Q: The target is a DUF6933 domain-containing protein: MIRTKIYTTKKLEKLIKKLITTNKETDSGILGKWNATVFYIDRKKCWLITNGLTKYTVVLTDIKASELGKIEQIFKDALFAQLIYDGIITDVDNLNSIIGGIGFLPTDNDRSTTGFQNQRIEQMEWWKHEFGNLENMPIQDLVNRMNTIPIHIGKGRKTSDFTNSLIEMKKLLTE

The starting minibinder is: MKKRYFEVLADDTPFAVEVIENDDGDFMVFVYPDDSKDRIPDFEFIDFPDDESLEEVLKLLIEALKDYYGFKKVELRERR

Modelled complex:
Amino acid sequence: MIRTKIYTTKKLEKLIKKLITTNKETDSGILGKWNATVFYIDRKKCWLITNGLTKYTVVLTDIKASELGKIEQIFKDALFAQLIYDGIITDVDNLNSIIGGIGFLPTDNDRSTTGFQNQRIEQMEWWKHEFGNLENMPIQDLVNRMNTIPIHIGKGRKTSDFTNSLIEMKKLLTE
Amino acid sequence: MKKRYFEVLADDTPFAVEVIENDDGDFMVFVYPDDSKDRIPDFEFIDFPDDESLEEVLKLLIEALKDYYGFKKVELRERR
Repeated sequence: MIRTKIYTTKKLEKLIKKLITTNKETDSGILGKWNATVFYIDRKKCWLITNGLTKYTVVLTDIKASELGKIEQIFKDALFAQLIYDGIITDVDNLNSIIGGIGFLPTDNDRSTTGFQNQRIEQMEWWKHEFGNLENMPIQDLVNRMNTIPIHIGKGRKTSDFTNSLIEMKKLLTE
Repeated sequence: MKKRYFEVLADDTPFAVEVIENDDGDFMVFVYPDDSKDRIPDFEFIDFPDDESLEEVLKLLIEALKDYYGFKKVELRERR
């Protein structure tokens, strides 16, 4: 049963057509939906996956076509590792049941989240220039830096309402 | 999607600002140190009330620089 929905950009959808479902049935769980897109570093396919509620971001590097049969587990492993690196969780047992099965869907046309992702991709591309190549990029540290940029997420009018994606994800998982 | 660039001087501290309007008319703002080599924003605005104009978005940016960083005088100019 699908408990976690990942909406894809048209660009990513074209690369993983066989994985795409149109079945939107079911409870999204406490984490809500994610949005995924693809970008390239050193001609290698990388996925950027962002939580719609918290803007917490996970990066998958060097995804090959032969790995698509395991992409669900690749995402879970990367997410769990990042959550541990960021100090949000210390074990994965409960989180795996929260995530459940993963469904990849056509775009939900969330231009706010995909626009946000475009800026994160530009940051990754800039860091590639700084570190030289993908192999030298400290992916978990860079993703931590992205997830700790102060952001204003609420629709309130006060500028003192800053948070970050790490804080919001921790709240969601511990409250 | 449309990007606009602003040069911002807050007291003696310069910032480079990108304002992005998506095809739905929603805005996001990314505030960078002016000469940042690693392009990490100091902060971002990623949600605004519906129907905010560019002018309202820039007003909120100025207020954030004053409230969040404590600047007293903020001047901005769109980069040509």

All structures and binding effects here are computed, and none has been tested by experiment.

The first round is I46L, in a binder loop. I46 rests against target K55, F116, I151 and I153, and its backbone hydrogen-bonds to that of target H152. True or false: the edit strengthens binding.

A: True, predicted binding improves, and this design becomes the template. Leucine keeps the same partners, while binder A64 loses contact with target F162. Its different branching may fit this largely hydrophobic patch better.

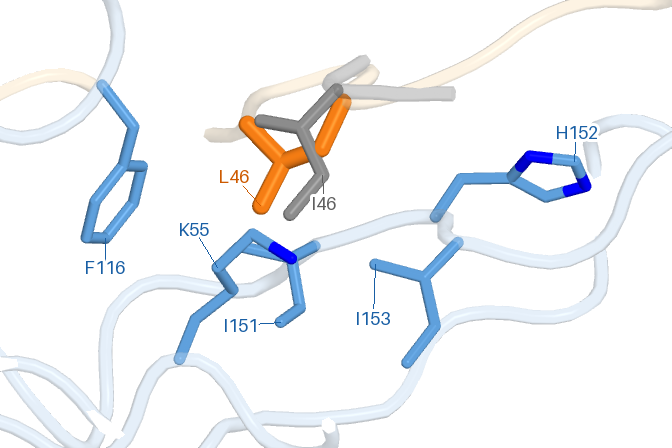
I46L beside target K55, F116, I151, H152 and I153, with the old side chain gray, the new one orange and target residues blue. These views use one predicted model apiece and draw its polar contacts as dashes; the text goes by what most predictions agree on, which may be fewer bonds.

Q: Binder D38, in a loop, hydrogen-bonds through its backbone to target W126. Tell me plainly whether D38S helps or harms.

A: It harms predicted binding badly, so the template stays. The variant cannot be placed reliably on the target. Aspartate may help shape this loop, though there are no new contacts to judge by.

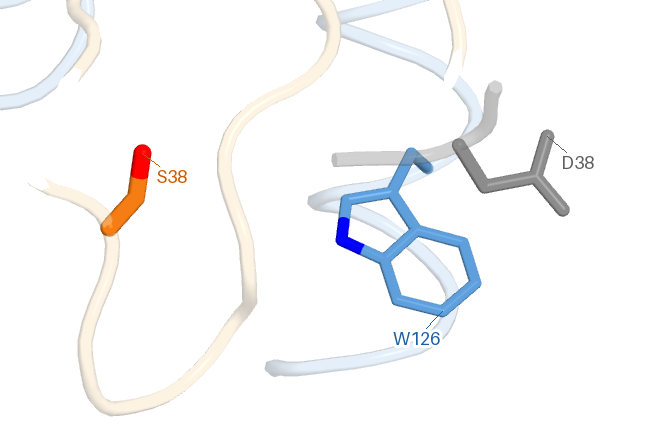
D38S laid onto the template's pose, near target W126.

Q: F45, on the binder's fourth strand, lies against target H152, T159 and F162. Does F45I hurt binding?

A: No, it is predicted to help greatly, and it joins the template. I45 keeps only target H152, and nearby binder residues lose contacts with target I151 and I153. However, binder L46 and D47 gain backbone hydrogen bonds to target G154 and K155 respectively, and binder L60 meets G154. The smaller side chain probably lets the two backbones pair further along.

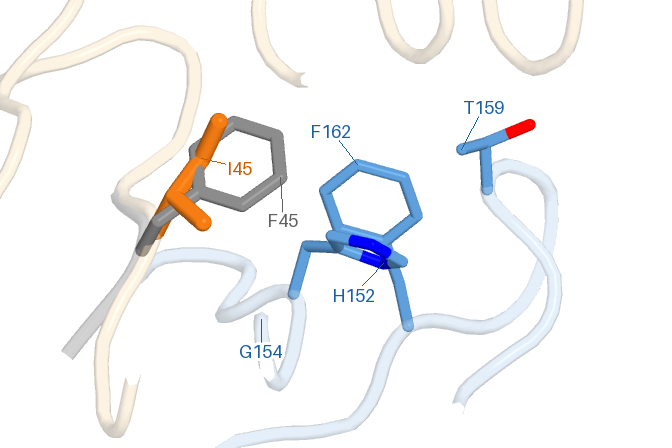
F45I with target H152, G154, T159 and F162.

Q: Binder D42, on the same strand, only grazes target P150. How would you characterise the impact of D42N on the bound state?

A: The modelled bound state is strongly destabilised, and the edit is dropped. N42 still just brushes P150, while binder E63 loses contact with target T159. These contacts do not explain so large a loss.

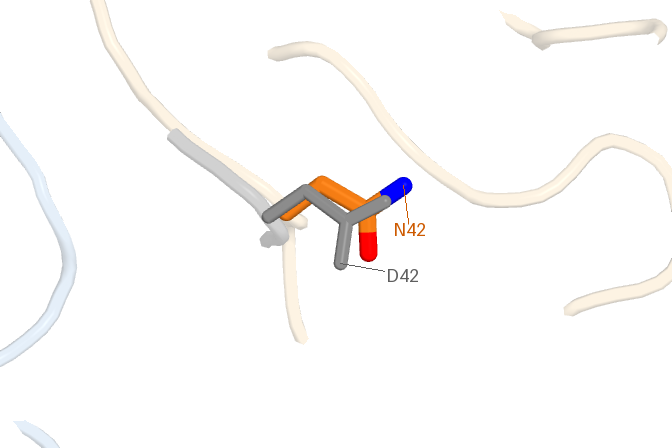
D42N, with no target residue near enough to draw.

Q: Binder L46 now touches target F116 and I151 and pairs with the backbone of target H152 and G154. Does L46Q leave binding intact?

A: No, it impairs predicted binding, so leucine stays. Glutamine keeps those contacts, binder D47 gains a salt bridge to target K55, and binder F48 meets target G154. But binder E63 and D67, on the helix, lose their hold on the target's T159 and S160 region. A polar amide probably suits F116 and I151 less well than a hydrocarbon side chain does.

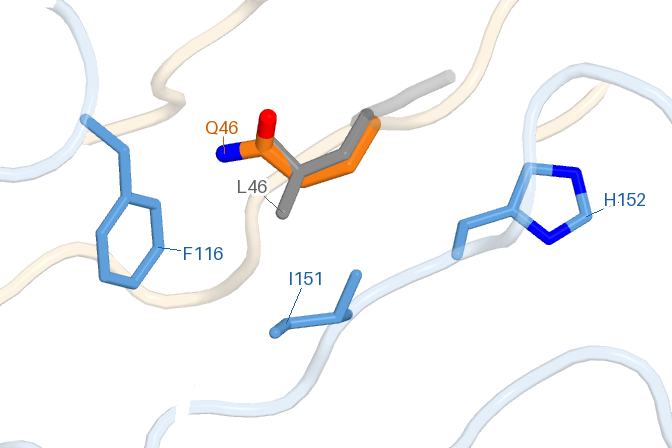
L46Q with target F116, I151 and H152.

Q: F30, on the binder's third strand, leans on target Q119. True or false: F30R strengthens binding.

A: False; predicted binding gets weaker, and the template keeps F30. Arginine hydrogen-bonds to target Q119 and Q123, but brings its positive charge close to target R120. Among other shifts, binder D24 loses its salt bridge to target R111. Repulsion and that loss may outweigh the new hydrogen bonds.

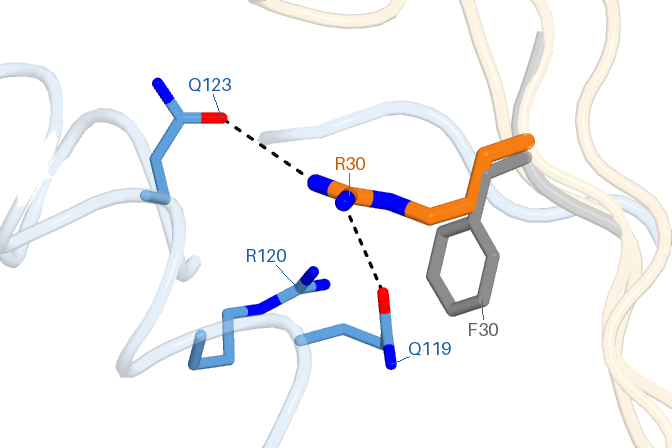
F30R with target Q119, R120 and Q123.

Q: Binder E44, on the fourth strand, forms a salt bridge with target R120, touches target I149 and pairs with the backbone of target P150 and H152. Does E44H help or harm?

A: It harms predicted binding severely and is discarded. No dependable bound arrangement emerges. Histidine is bulkier and mostly neutral, so the likely cause is the loss of a negative partner for R120.

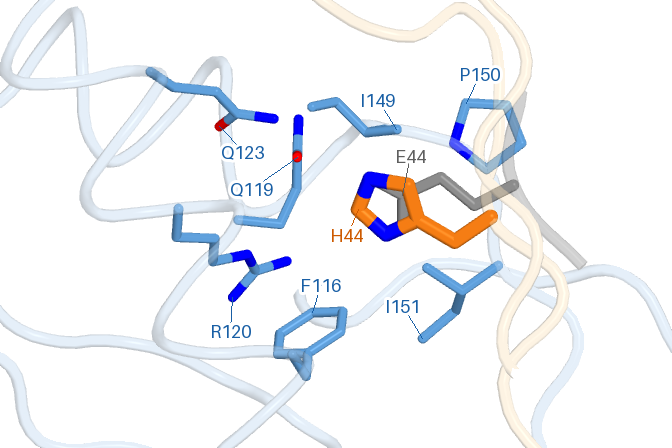
E44H among target F116, Q119, R120, Q123, I149, P150 and I151.

Q: This round combines D47E and E63D. Binder D47, in a loop, pairs with the backbone of target K155, and binder E63, on the helix, touches target T159. Do the edits hurt binding?

A: No, together they are predicted to help, and both enter the template. E47 hydrogen-bonds to the backbone of target G154, while D63 has no lasting target contact. Binder I40, E44 and I45 gain contacts with target R145, I151 and T159 respectively, though binder L46, P49 and L60 lose theirs around target G154 and K155. The interface may settle into a better fit, but neither edit can be credited alone.

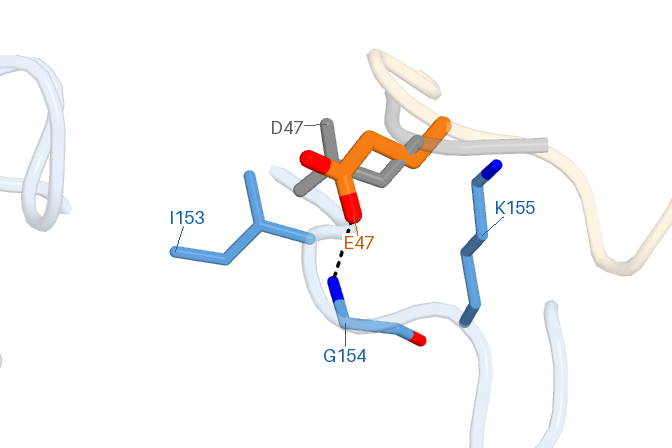
D47E with target I153, G154 and K155.

Q: Binder D42 still sits at the fringe of target P150. What does D42A do to the bound state?

A: Its computed stability is essentially unaltered, and the template retains D42. Alanine also skims P150. Binder P41 gains target Q123, while binder I40 loses target R145 and I149. The negative charge seems dispensable here, so the earlier loss may reflect something particular to asparagine, or to that round's template.

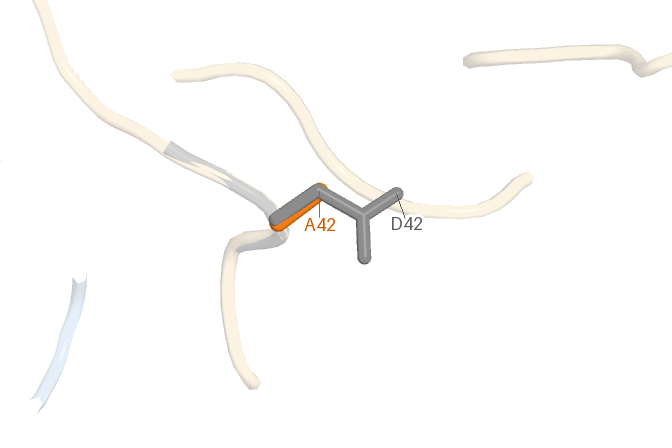
D42A, with no target residue close enough to show.

Q: N22, on the binder's second strand, touches target R111. Does N22F leave binding intact?

A: No, predicted binding is greatly impaired, so N22 stays. The ring reaches target R111, S112 and G115, and some contacts form elsewhere. However, binder D24 loses its salt bridge to R111, binder M28 leaves G115, and binder I45 leaves target T159. A bulky hydrophobic group at this polar site may displace better interactions than it adds.

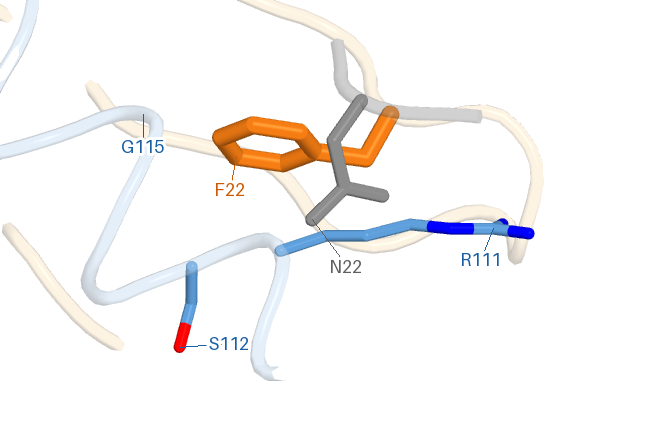
N22F with target R111, S112 and G115.

Q: Y68, on the binder's helix, sits against target F162. True or false: Y68F strengthens binding.

A: False; binding is expected to weaken, and tyrosine is kept. Phenylalanine still meets F162. The missing hydroxyl appears to matter, but the contacts do not show why.

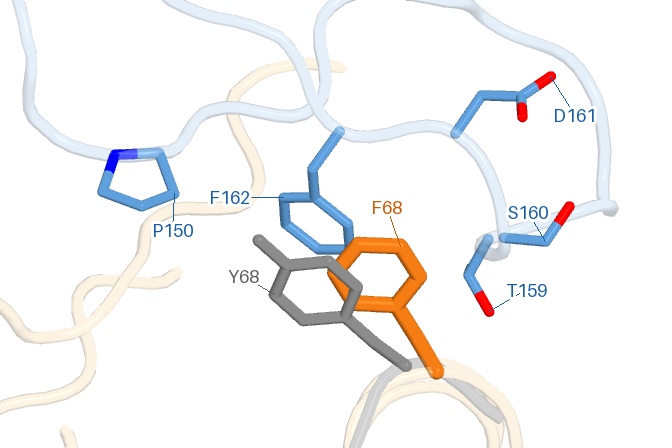
Y68F with target P150, T159, S160, D161 and F162.

Q: Binder F43, on the fourth strand, nestles against target P150 and F162. Plainly, does F43V help or harm?

A: It does great harm in the prediction and is not carried forward. Valine touches both residues too, but probably covers the proline and phenyl rings much less fully than a broad aromatic side chain.

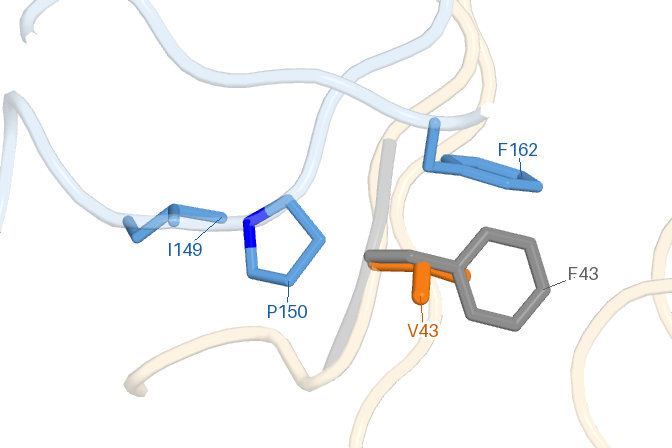
F43V with target I149, P150 and F162.

Q: In the current template, the backbone of binder D38 hydrogen-bonds to target W127. Does D38S hurt binding in this setting?

A: Yes, it hurts predicted binding badly, and D38 remains. Once again the variant finds no reliable placement. The same result on different templates suggests that aspartate supports the loop facing target W126 and W127.

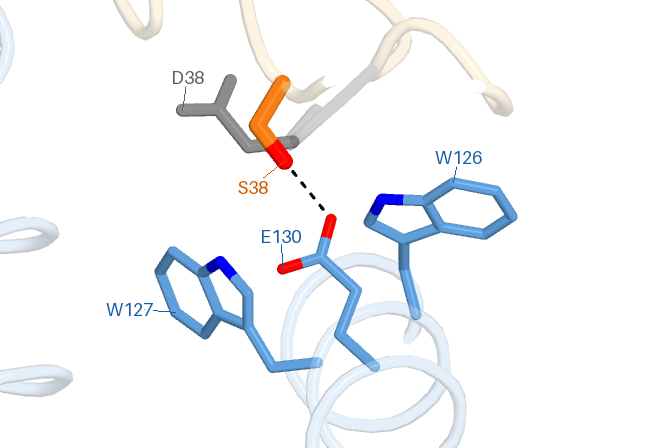
D38S with target W126, W127 and E130.

Q: K2, on the binder's first strand, has no persistent contact with the target. How does K2I affect the bound state?

A: The modelled complex is strongly destabilised, so the template is unchanged. I2 has no regular partner either, but the binder shifts position, and its I45 loses target H152, T159 and F162. The effect looks indirect, and the contacts leave the cause of the shift unexplained.

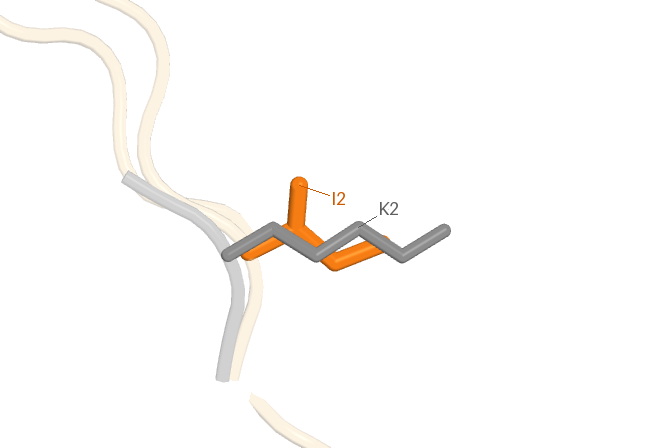
K2I, with the old binder laid onto the new pose and no target residue near enough to draw.

Q: Y32, on the binder's third strand, lightly brushes target Q119 and Q123. Does Y32W leave binding intact?

A: No, it sharply impairs predicted binding and is set aside. Tryptophan grazes only Q119. Binder I45 loses target T159, and binder A64 and D67 lose target S160. The larger ring may nudge the binder away from that target loop.

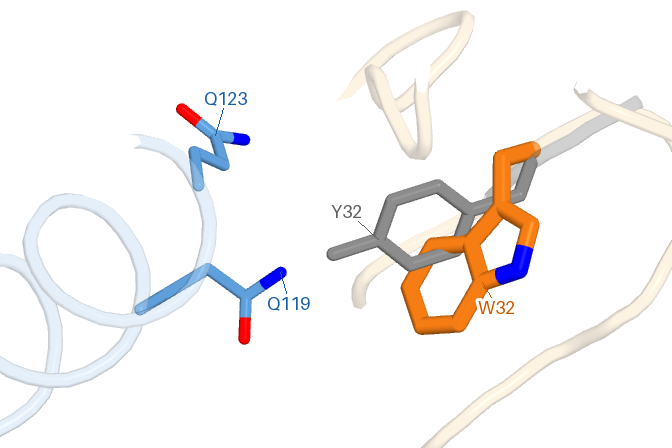
Y32W with target Q119 and Q123.

Q: Which design comes out best overall?

A: The template carrying F45I, I46L, D47E and E63D, which is predicted to bind far better than the start: MKKRYFEVLADDTPFAVEVIENDDGDFMVFVYPDDSKDRIPDFEILEFPDDESLEEVLKLLIDALKDYYGFKKVELRERR

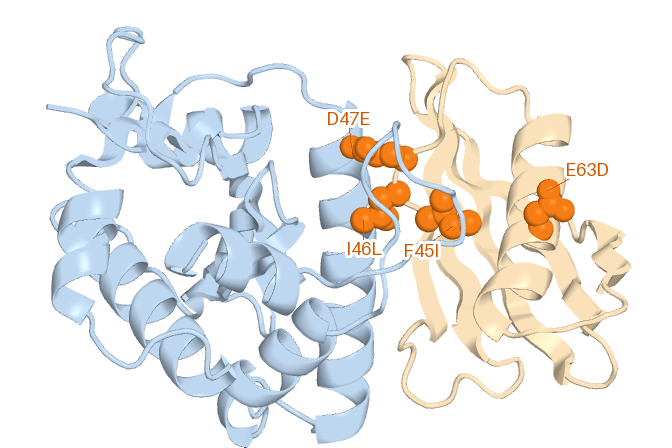
The whole final complex, with the target pale blue, the binder pale orange and the side chains changed by F45I, I46L, D47E and E63D as orange spheres.

Q: What does this target want from a binder?

A: The predictions favor a strand and adjoining loop that pair with the target's backbone at P150 and H152. Along that stretch of the binder, they prefer an aromatic ring at 43 against target P150 and F162, glutamate at 44 opposite target R120, isoleucine over phenylalanine at 45, and hydrophobic leucine at 46 against target F116, I151 and I153. Binder E47 and D63 are favored as a pair.

Around this core, the modelled interface uses binder F30 against target Q119, binder Y68 against target F162, and the binder loop from D38 to P41 against target W126, W127 and I149. Binder K3, D24 and D67 form salt bridges with target E122, R111 and K158 respectively, though no edit tests them directly.

On the binder, the predictions argue against positive charge near target R120, glutamine at 46, added bulk at 22 or 32, a small side chain at 43 and removing the hydroxyl at 68. They also disfavor K2I, D38S and D42N, so a side chain that hardly meets the target is not necessarily free to change.